# Fitting a minibinder to a hydrophobic strand of a Leptospira hydrolase

A beta strand lined with hydrophobic residues poses a double problem: its backbone needs hydrogen-bond partners, and its side chains need a close-fitting nonpolar cover. The site here is such a strand, with its neighbouring helices and loops, in an alpha/beta hydrolase family protein from Leptospira interrogans.

Target sequence: MVITEQKFVSQTANLGPNVFLTTFSYENSSHPPILLIDPVFINKKALYLGSKSGLIGVLNGNGFSVWLLHFEDYKSVNLREVGENLIPEVIAKIQKVTGKKEIFLGGVSLGGQAILNSLKAKKVPDVSKAFF

Starting minibinder, 84 residues: SSLVRAILRFLKSMADADDDDDVSYDPDDDDDDDPADQGQMFLVFALIRPDGTIKVVIFNWDPEDDDKEQLRRAFRELSRFESQ

Co-folded model of the target and the binder:
């Protein structure tokens, strides 16, 4: 049996019908946690769960805990509900569990739109934007 | 900072070890009715700061363009943004 040198801890919680939160913890992390909203990338090989060489494995290897919000059936996903209710609830959960207030969010396509919906619904006054 | 560096390092390494194995999250049927496919697509990166303020960086995402190159450009700009 080959024993890996890397510690890679993952746990998946069911947050409701069709909604899952998978945590890729890195023990004793001093970094802000990272919340990724699936679909984060249209190209699935840019997000590789459970792999040492994938994005999550690289982030874990650099000391970040990663939290992935994902769904079983994306056709039944309501982006407004995800942005307005689910994402804020997940952020609050992560902050409570980790004790950290600072959080990185990331998302592409539908995941990116869900994040924008969440920020818009909160009417955050100090949001700085940049288009590139 | 160290998050941006980790992501850029990952993107550089993807050229050497392209992983073609699919993960169970992403079936081929990504759908025809994706609302984002009918409008502007974005890569969104946001940082929620300790004081509760939010810093958001938004990049245009072209689904017809190479995703690795778009990510490299986005994270290089994010690196410059963090240096402020």
């Amino acid at each position: 049996m080959v024993i890996t040198e890397q510690k890679f801890v993952s746990q998946t919680a069911n947050l409701g019908p069709n909604v899952f939160l998978t945590t890729f913890s890195y023990e004793n992390s001093s970094h802000p946690p990272i919340l990724l909203i699936d679909p984060v990338f249209i190209n699935k090989k840019a997000l590789y769960l459970g792999s040492k060489s994938g994005l999550i494995g690289v982030l874990n290897g650099n000391g970040f805990s990663v939290w992935l919000l994902h769904f079983e059936d994306y056709k039944s996903v309501n982006l407004r509900e995800v942005g307005e209710n689910l994402i804020p609830e997940v952020i609050a959960k992560i902050q409570k569990v980790t004790g950290k207030k600072e959080i990185f969010l990331g998302g592409v396509s539908l995941g990116g739109q869900a994040i924008l919906n969440s920020l818009k619904a909160k009417k955050v006054p100090d949001v700085s934007k940049a288009f590139f | 900072s160290s998050l941006v560096r980790a992501i850029l390092r990952f993107l550089k390494s993807m050229a050497d070890a392209d992983d073609d194995d699919d993960v169970s999250y992403d079936p081929d049927d990504d759908d025809d009715d994706d609302p984002a496919d009918q409008g502007q697509m974005f890569l969104v990166f946001a940082l929620i700061r300790p004081d509760g303020t939010i810093k958001v960086v938004i990049f245009n995402w072209d689904p017809e363009d190479d995703d690795k190159e778009q990510l490299r450009r986005a994270f290089r700009e994010l690196s410059r943004f963090e240096s402020q």

The binder's first strand pairs with the target's backbone from I103 to S109. Its first helix lies against the target's L55, V58, N62 and F64, and its second strand reaches the target's L116, L119 and F132.

All structures and outcomes here are computed predictions, not laboratory measurements. Each variant is made from, and compared with, the best design so far, called the working design. Substitutions always refer to the binder.

## 1. Positions 7, 47 and 60

Following I to V at position 7, L to F at 47 and N to P at 60, the complex shows impaired predicted binding. Beforehand, binder L47 rests against the target's E102 and F104, while I7 and N60 only graze the target. The variant has no reliable modelled arrangement. Proline lacks a backbone NH and may disrupt the second strand, but the substitutions cannot be judged separately.

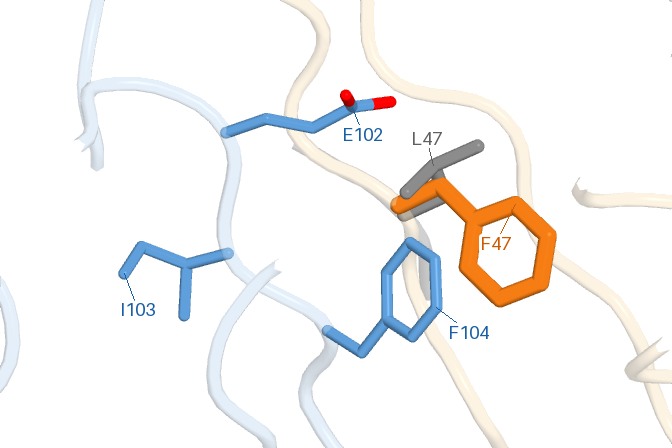
L to F at position 47 beside target E102, I103 and F104, with the old side chain gray, the new one orange and target residues blue. Here and below, any dashes link polar atoms that lie close in one sampled model; the text follows the consensus of the predictions, so the two can differ.

## 2. Position 47

After L to W at position 47, the binder is predicted to bind far tighter. Tryptophan keeps leucine's contact with target F104 and adds a hydrogen bond to target E102. Its indole ring offers both a broad nonpolar face and an NH donor, which plausibly suits a spot where aromatic and acidic residues meet. The binder also shifts, bringing its S2 against target F64 and its R9 against target V58. This variant becomes the working design.

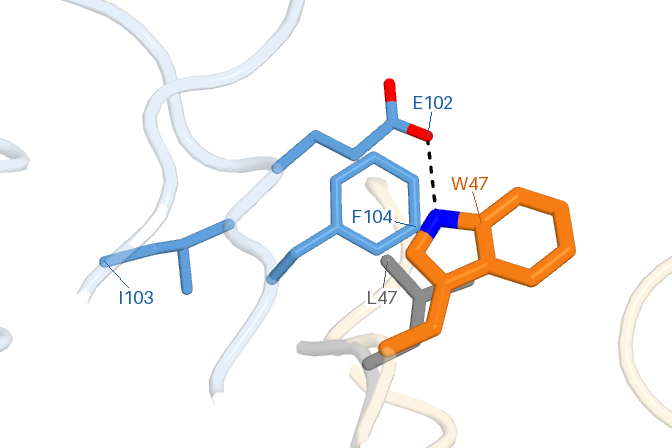
L to W at position 47, with target E102, I103 and F104.

## 3. Positions 3, 43 and 54

The substitutions are L to F at position 3, L to F at 43 and I to Q at 54, and predicted binding worsens sharply. Binder F3 adds target I34 to its neighbours, and F43 adds target G107. Binder Q54 stays by target L119 but trades V124 for P125. The binder moves, losing the helix contacts just gained through S2 and R9. Larger side chains can touch more of the target without improving the overall fit.

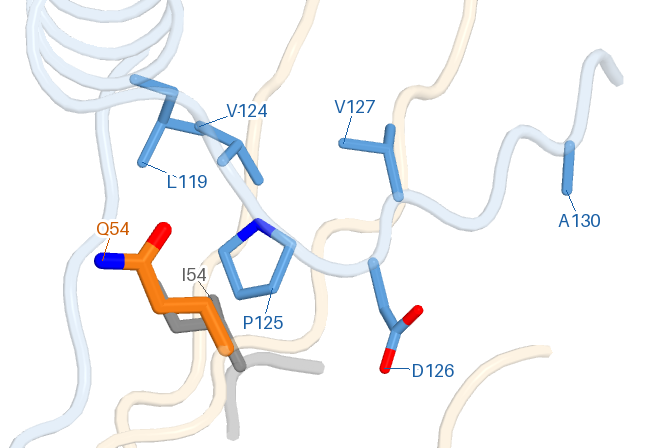
I to Q at position 54, with target L119, V124 to V127 and A130.

## 4. Positions 9, 42 and 54

Carrying R to E at position 9, F to E at 42 and I to Q at 54, the binder is expected to bind about as well as the working design. Binder E9 stays against target V58 and gains a hydrogen bond to target N62. Binder E42 keeps the backbone hydrogen bond to target S109, though the snug contact there goes, and Q54 loses target V124. Gains and losses may cancel, and the working design stays.

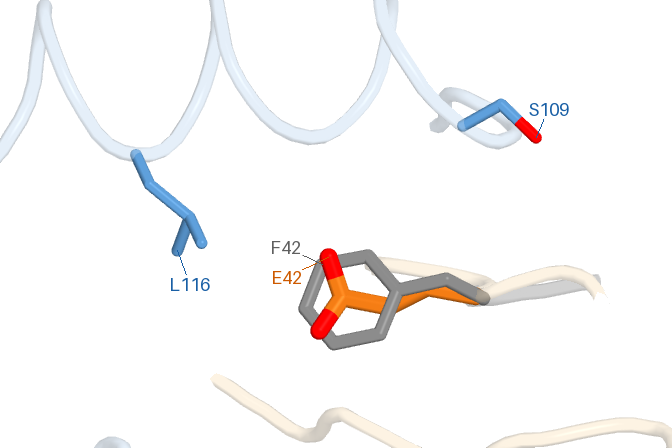
F to E at position 42, with target S109 and L116.

## 5. Position 3

With L to F at position 3 alone, predicted binding is far weaker than that of the working design. Leucine touches the target's F64 and F104; phenylalanine keeps F104 and reaches I34 but leaves F64. The binder shifts, and its F10 parts from the target's L47. In this background, the bulkier ring appears to unsettle the first helix.

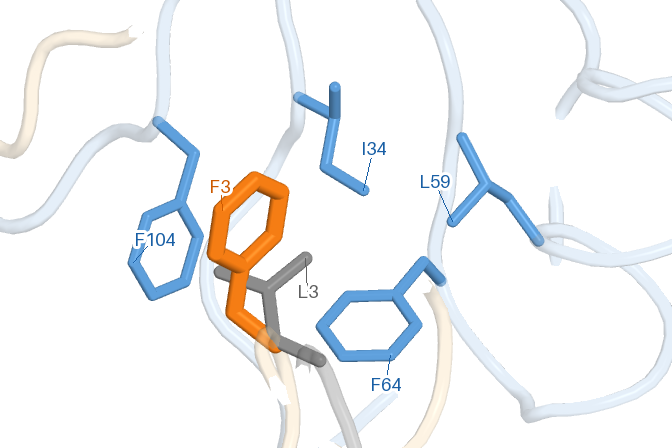
L to F at position 3, with target I34, L59, F64 and F104.

## 6. Position 54

Following I to Q at position 54 alone, the complex shows greatly impaired predicted binding. The side chain again swaps target V124 for P125, and the binder shifts, losing its helix contacts with target F64 through S2 and V58 through R9. A polar amide is probably a poor replacement for isoleucine beside target L119. The neutral result in variant 4 suggests that other substitutions can offset the cost.

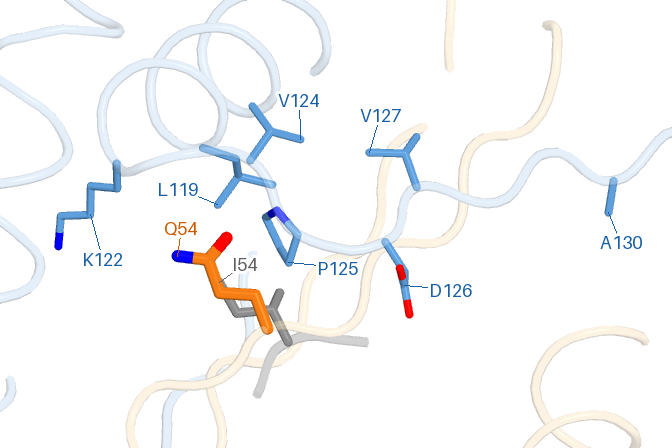
I to Q at position 54, with target L119, K122, V124 to V127 and A130.

## 7. Positions 3, 8 and 54

After L to F at position 3, L to M at 8 and I to Q at 54, the binder is expected to bind far more loosely. Binder F3 touches target I34, F64 and F104, while Q54 loses target V124. Position 8 has no lasting target contact with either residue. The result fits the separate penalties at positions 3 and 54, and methionine evidently does not rescue them.

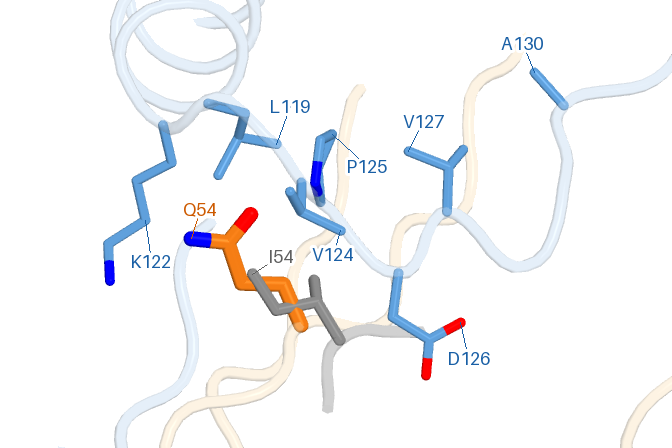
I to Q at position 54, with target L119, K122, V124 to V127 and A130.

## 8. Position 32

Here the substitution is D to L at position 32, and predicted binding worsens. Neither residue at this binder loop position makes steady contact with the target, so the contacts do not explain the decline.

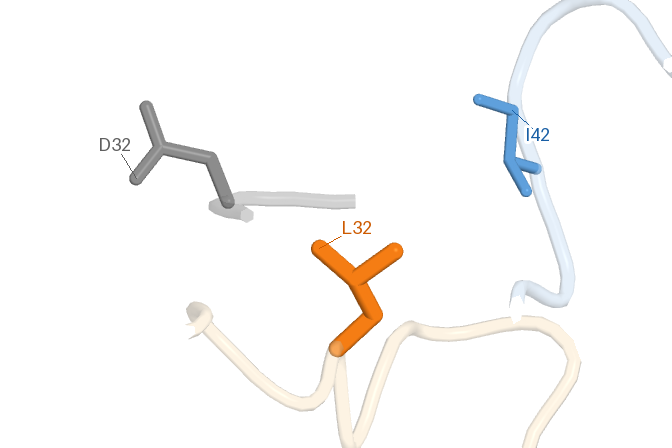
D to L at position 32 near target I42, with the old binder overlaid on the new pose.

## 9. Positions 3, 35 and 42

Carrying L to F at position 3, P to T at 35 and F to E at 42, the binder is predicted to bind better than the working design. Binder F3 reaches target I34 while keeping both F64 and F104. Binder E42 preserves the backbone bond to target S109, and loop position 35 stays clear of the target.

Phenylalanine at 3 is costly alone, and makes these same contacts in variants 3 and 7, so its fit cannot be the whole explanation. The gain belongs to the combination, and all three substitutions enter the working design.

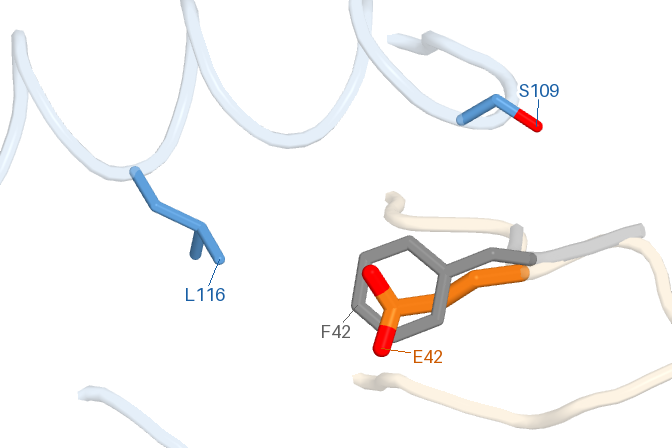
F to E at position 42, with target S109 and L116.

## 10. Positions 6, 36 and 37

For the variant with A to L at position 6, A to E at 36 and D to E at 37, computed binding is weaker than that of the working design. Binder A6 sits against target N62, whereas L6 reaches target I34, L59 and F104. The binder shifts and its F3 loses target I34 and F64, suggesting that the two side chains compete for one hydrophobic patch. Neither new loop glutamate holds a target contact.

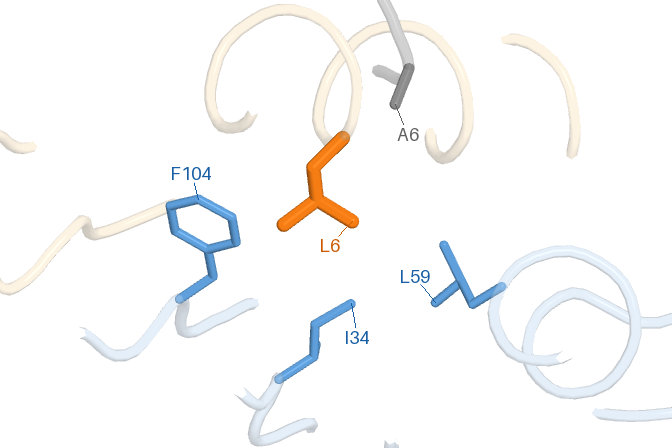
A to L at position 6 near target I34, L59 and F104, with the old binder overlaid on the new pose.

## 11. Position 54

Following I to Q at position 54, now in the updated working design, the complex shows much poorer predicted binding. Isoleucine lies against target L119, while glutamine leaves it for target V127. This second isolated test supports a preference for nonpolar cover here, and shows that E42 is not enough to offset the glutamine in this background.

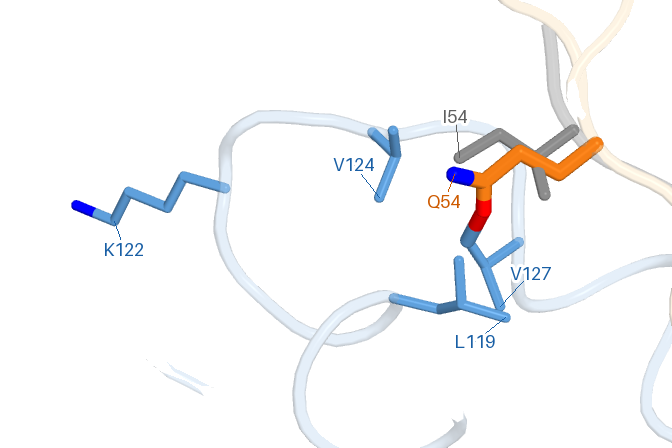
I to Q at position 54, with target L119, K122, V124 and V127.

## 12. Positions 43, 50 and 74

After L to F at position 43, P to E at 50 and A to I at 74, the binder is predicted to bind tighter. Binder F43 covers target V108, as leucine does. Binder E50 adds contact with target K101, although it also places a negative charge near target E102. Position 74 stays off the interface, and binder I58 gains target F132. No substitution can be credited individually, and all three are carried forward.

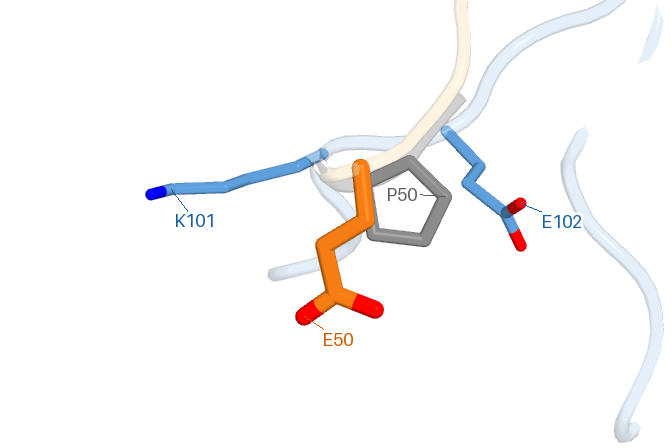
P to E at position 50, with target K101 and E102.

## 13. Position 32

D to L at position 32 is tested on this new background, and predicted binding holds. Aspartate has no steady target partner, and leucine only brushes target N43. Together with variant 8, this gives no reason to make the position hydrophobic, and the working design keeps D32.

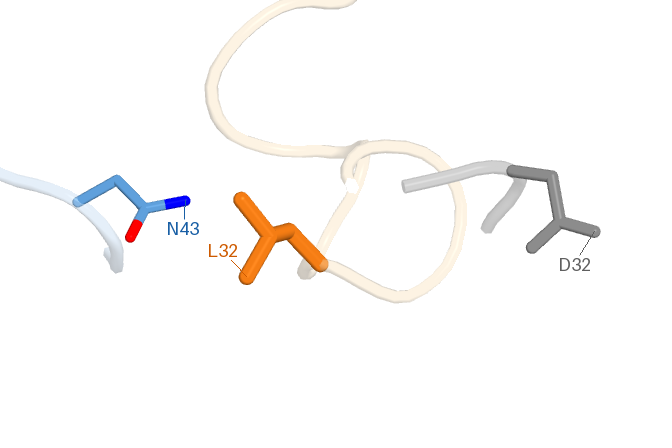
D to L at position 32 near target N43, with the old binder overlaid on the new pose.

## 14. Positions 42, 47 and 55

Carrying E to G at position 42, W to A at 47 and K to N at 55, the binder is predicted to bind worse than the working design. Binder G42 retains the backbone bond to target S109, and position 55 remains out of contact. Binder A47 still touches target F104 but cannot hydrogen-bond to target E102, which instead forms a salt bridge with binder R49. Losing the indole is a plausible cause, though glycine may also loosen the strand.

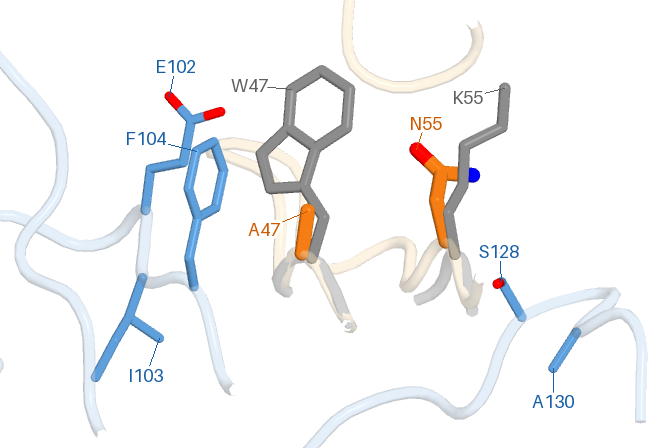
W to A at position 47 and K to N at 55, with target E102 to F104, S128 and A130.

## 15. Positions 43, 49 and 58

With F to Y at position 43, R to E at 49 and I to S at 58, modelled binding is far weaker than that of the working design. Binder Y43 still covers target V108. Small, polar S58 gives up isoleucine's contacts with target L116 and F132, while E49 replaces a positive charge with a negative one at the fringe of target E102. Either change could contribute. The binder also shifts, and its F81 leaves target F104.

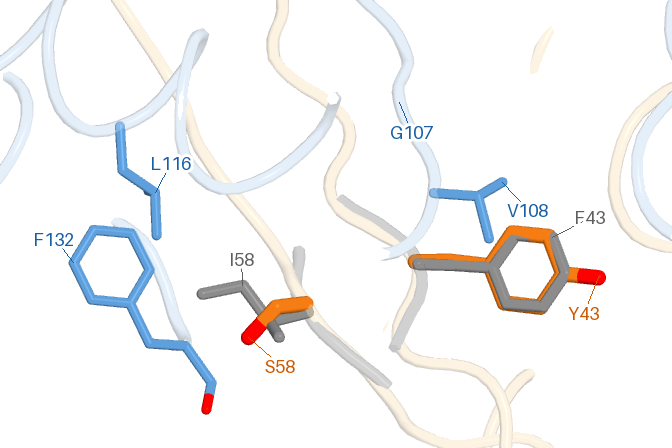
F to Y at position 43 and I to S at 58, with target G107, V108, L116 and F132.

## 16. Positions 3, 43 and 44

Following F to I at position 3, F to L at 43 and V to P at 44, predicted binding is severely impaired. No dependable arrangement emerges. In the working design, binder F3 nestles among target I34, L59, F64 and F104, and V44 bonds to the backbone of target G107 while touching G112, I115 and L116. Proline cannot donate a backbone hydrogen bond, making it the leading suspect, especially as leucine at 43 works in earlier designs.

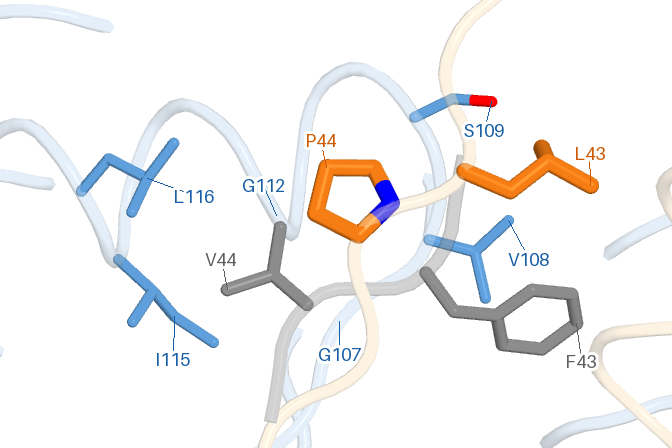
V to P at position 44 and F to L at 43 near target G107 to S109, G112, I115 and L116, with the variant overlaid on the earlier pose.

## 17. Positions 48, 50 and 81

After I to F at position 48, E to D at 50 and F to Y at 81, the binder is expected to bind much more loosely. Binder F48 keeps the backbone bond to target I103 and spreads to target I91, L105 and L119, but the binder shifts and its A46 loses side-chain contact with L105, which suggests crowding. The shorter D50 loses target K101 while staying near the like charge of E102, and Y81 leaves target F104.

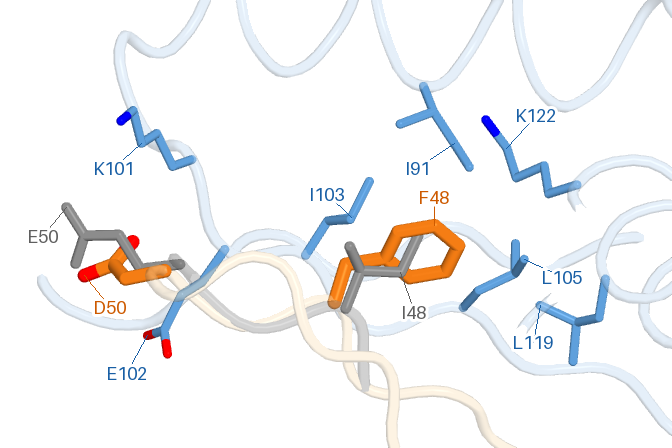
I to F at position 48 and E to D at 50, with target I91, K101 to I103, L105, L119 and K122.

## 18. Positions 6, 39 and 42

The substitutions are A to S at position 6, G to F at 39 and E to D at 42, and predicted binding falls steeply. Binder S6 loses alanine's contact with target N62, F39 merely skims target Q113, and D42 keeps the backbone bond to target S109. The binder moves, and its first helix loses contacts through S2, F3 and R9. Serine and aspartate suit helices and strands poorly, respectively, which may contribute.

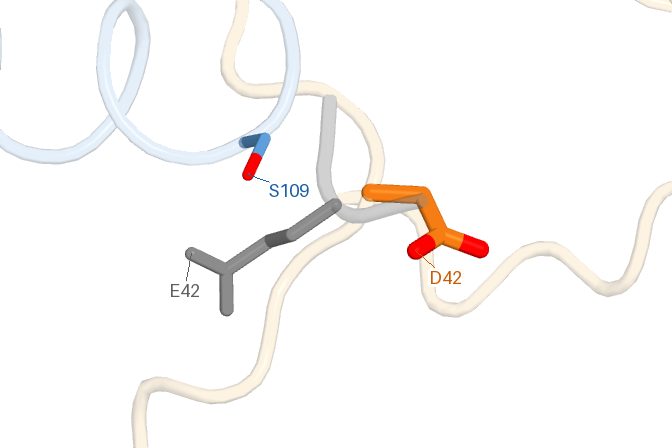
E to D at position 42, with target S109.

## 19. Positions 45, 47 and 56

Carrying F to W at position 45, W to K at 47 and V to W at 56, the binder is predicted to bind far worse than the working design. Its placement becomes too uncertain to assign contacts. Beforehand, binder F45 lies over target G106, and V56 lightly touches target L116, L119, A130 and F131. Tryptophans may overfill these spaces, while lysine at 47 removes the ring beside target F104.

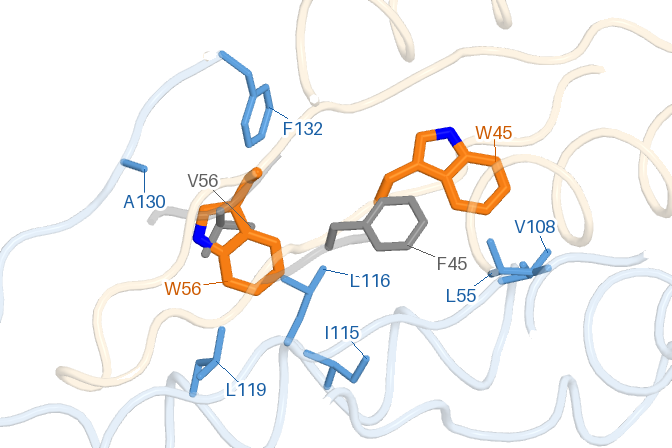
V to W at position 56 and F to W at 45 near target L55, V108, I115, L116, L119, A130 and F132, with the variant overlaid on the earlier pose.

## What this target wants from a binder

The best design is variant 12, which also carries the substitutions of variants 2 and 9. Its modelled interface is confident, and it is predicted to bind far better than the start.

Final sequence: SSFVRAILRFLKSMADADDDDDVSYDPDDDDDDDTADQGQMEFVFAWIREDGTIKVVIFNWDPEDDDKEQLRRIFRELSRFESQ

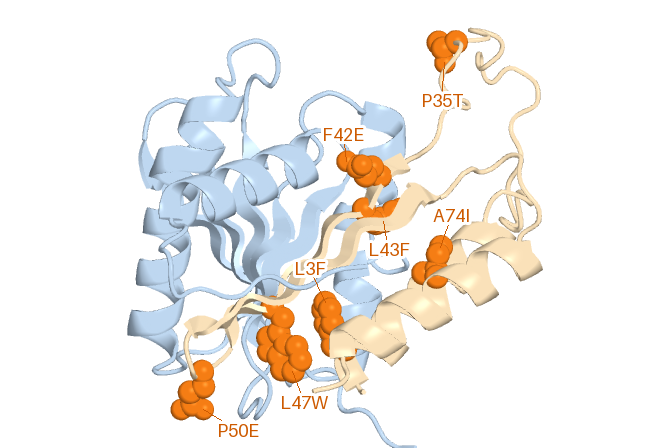
The final complex, with the target pale blue, the binder pale orange and side chains that differ from the start as orange spheres.

The predictions favor an intact binder strand whose positions 42, 44, 46 and 48 pair with the backbone of target S109, G107, L105 and I103. The best design keeps compact nonpolar side chains at 44, 46 and 48, with phenylalanines at 43 and 45 over target V108 and G106. The clearest preference is tryptophan at 47, which touches target F104 and hydrogen-bonds to target E102.

On either side, the predictions favor hydrophobic cover: binder I54 by target L119, I58 by target L116 and F132, F10 by target L55 and V58, and F81 by target F104. Binder position 3 needs a nonpolar side chain for the patch around target F64, with a small alanine nearby at 6. Phenylalanine at 3 and glutamates at 42 and 50 are supported only in combination.

The predictions argue against glutamine at 54 and show no benefit from leucine at 32. Less directly, since these come with other substitutions, they argue against proline within the strands, serine at 58, loss of the indole at 47, and extra bulk at 6, 45, 48 or 56.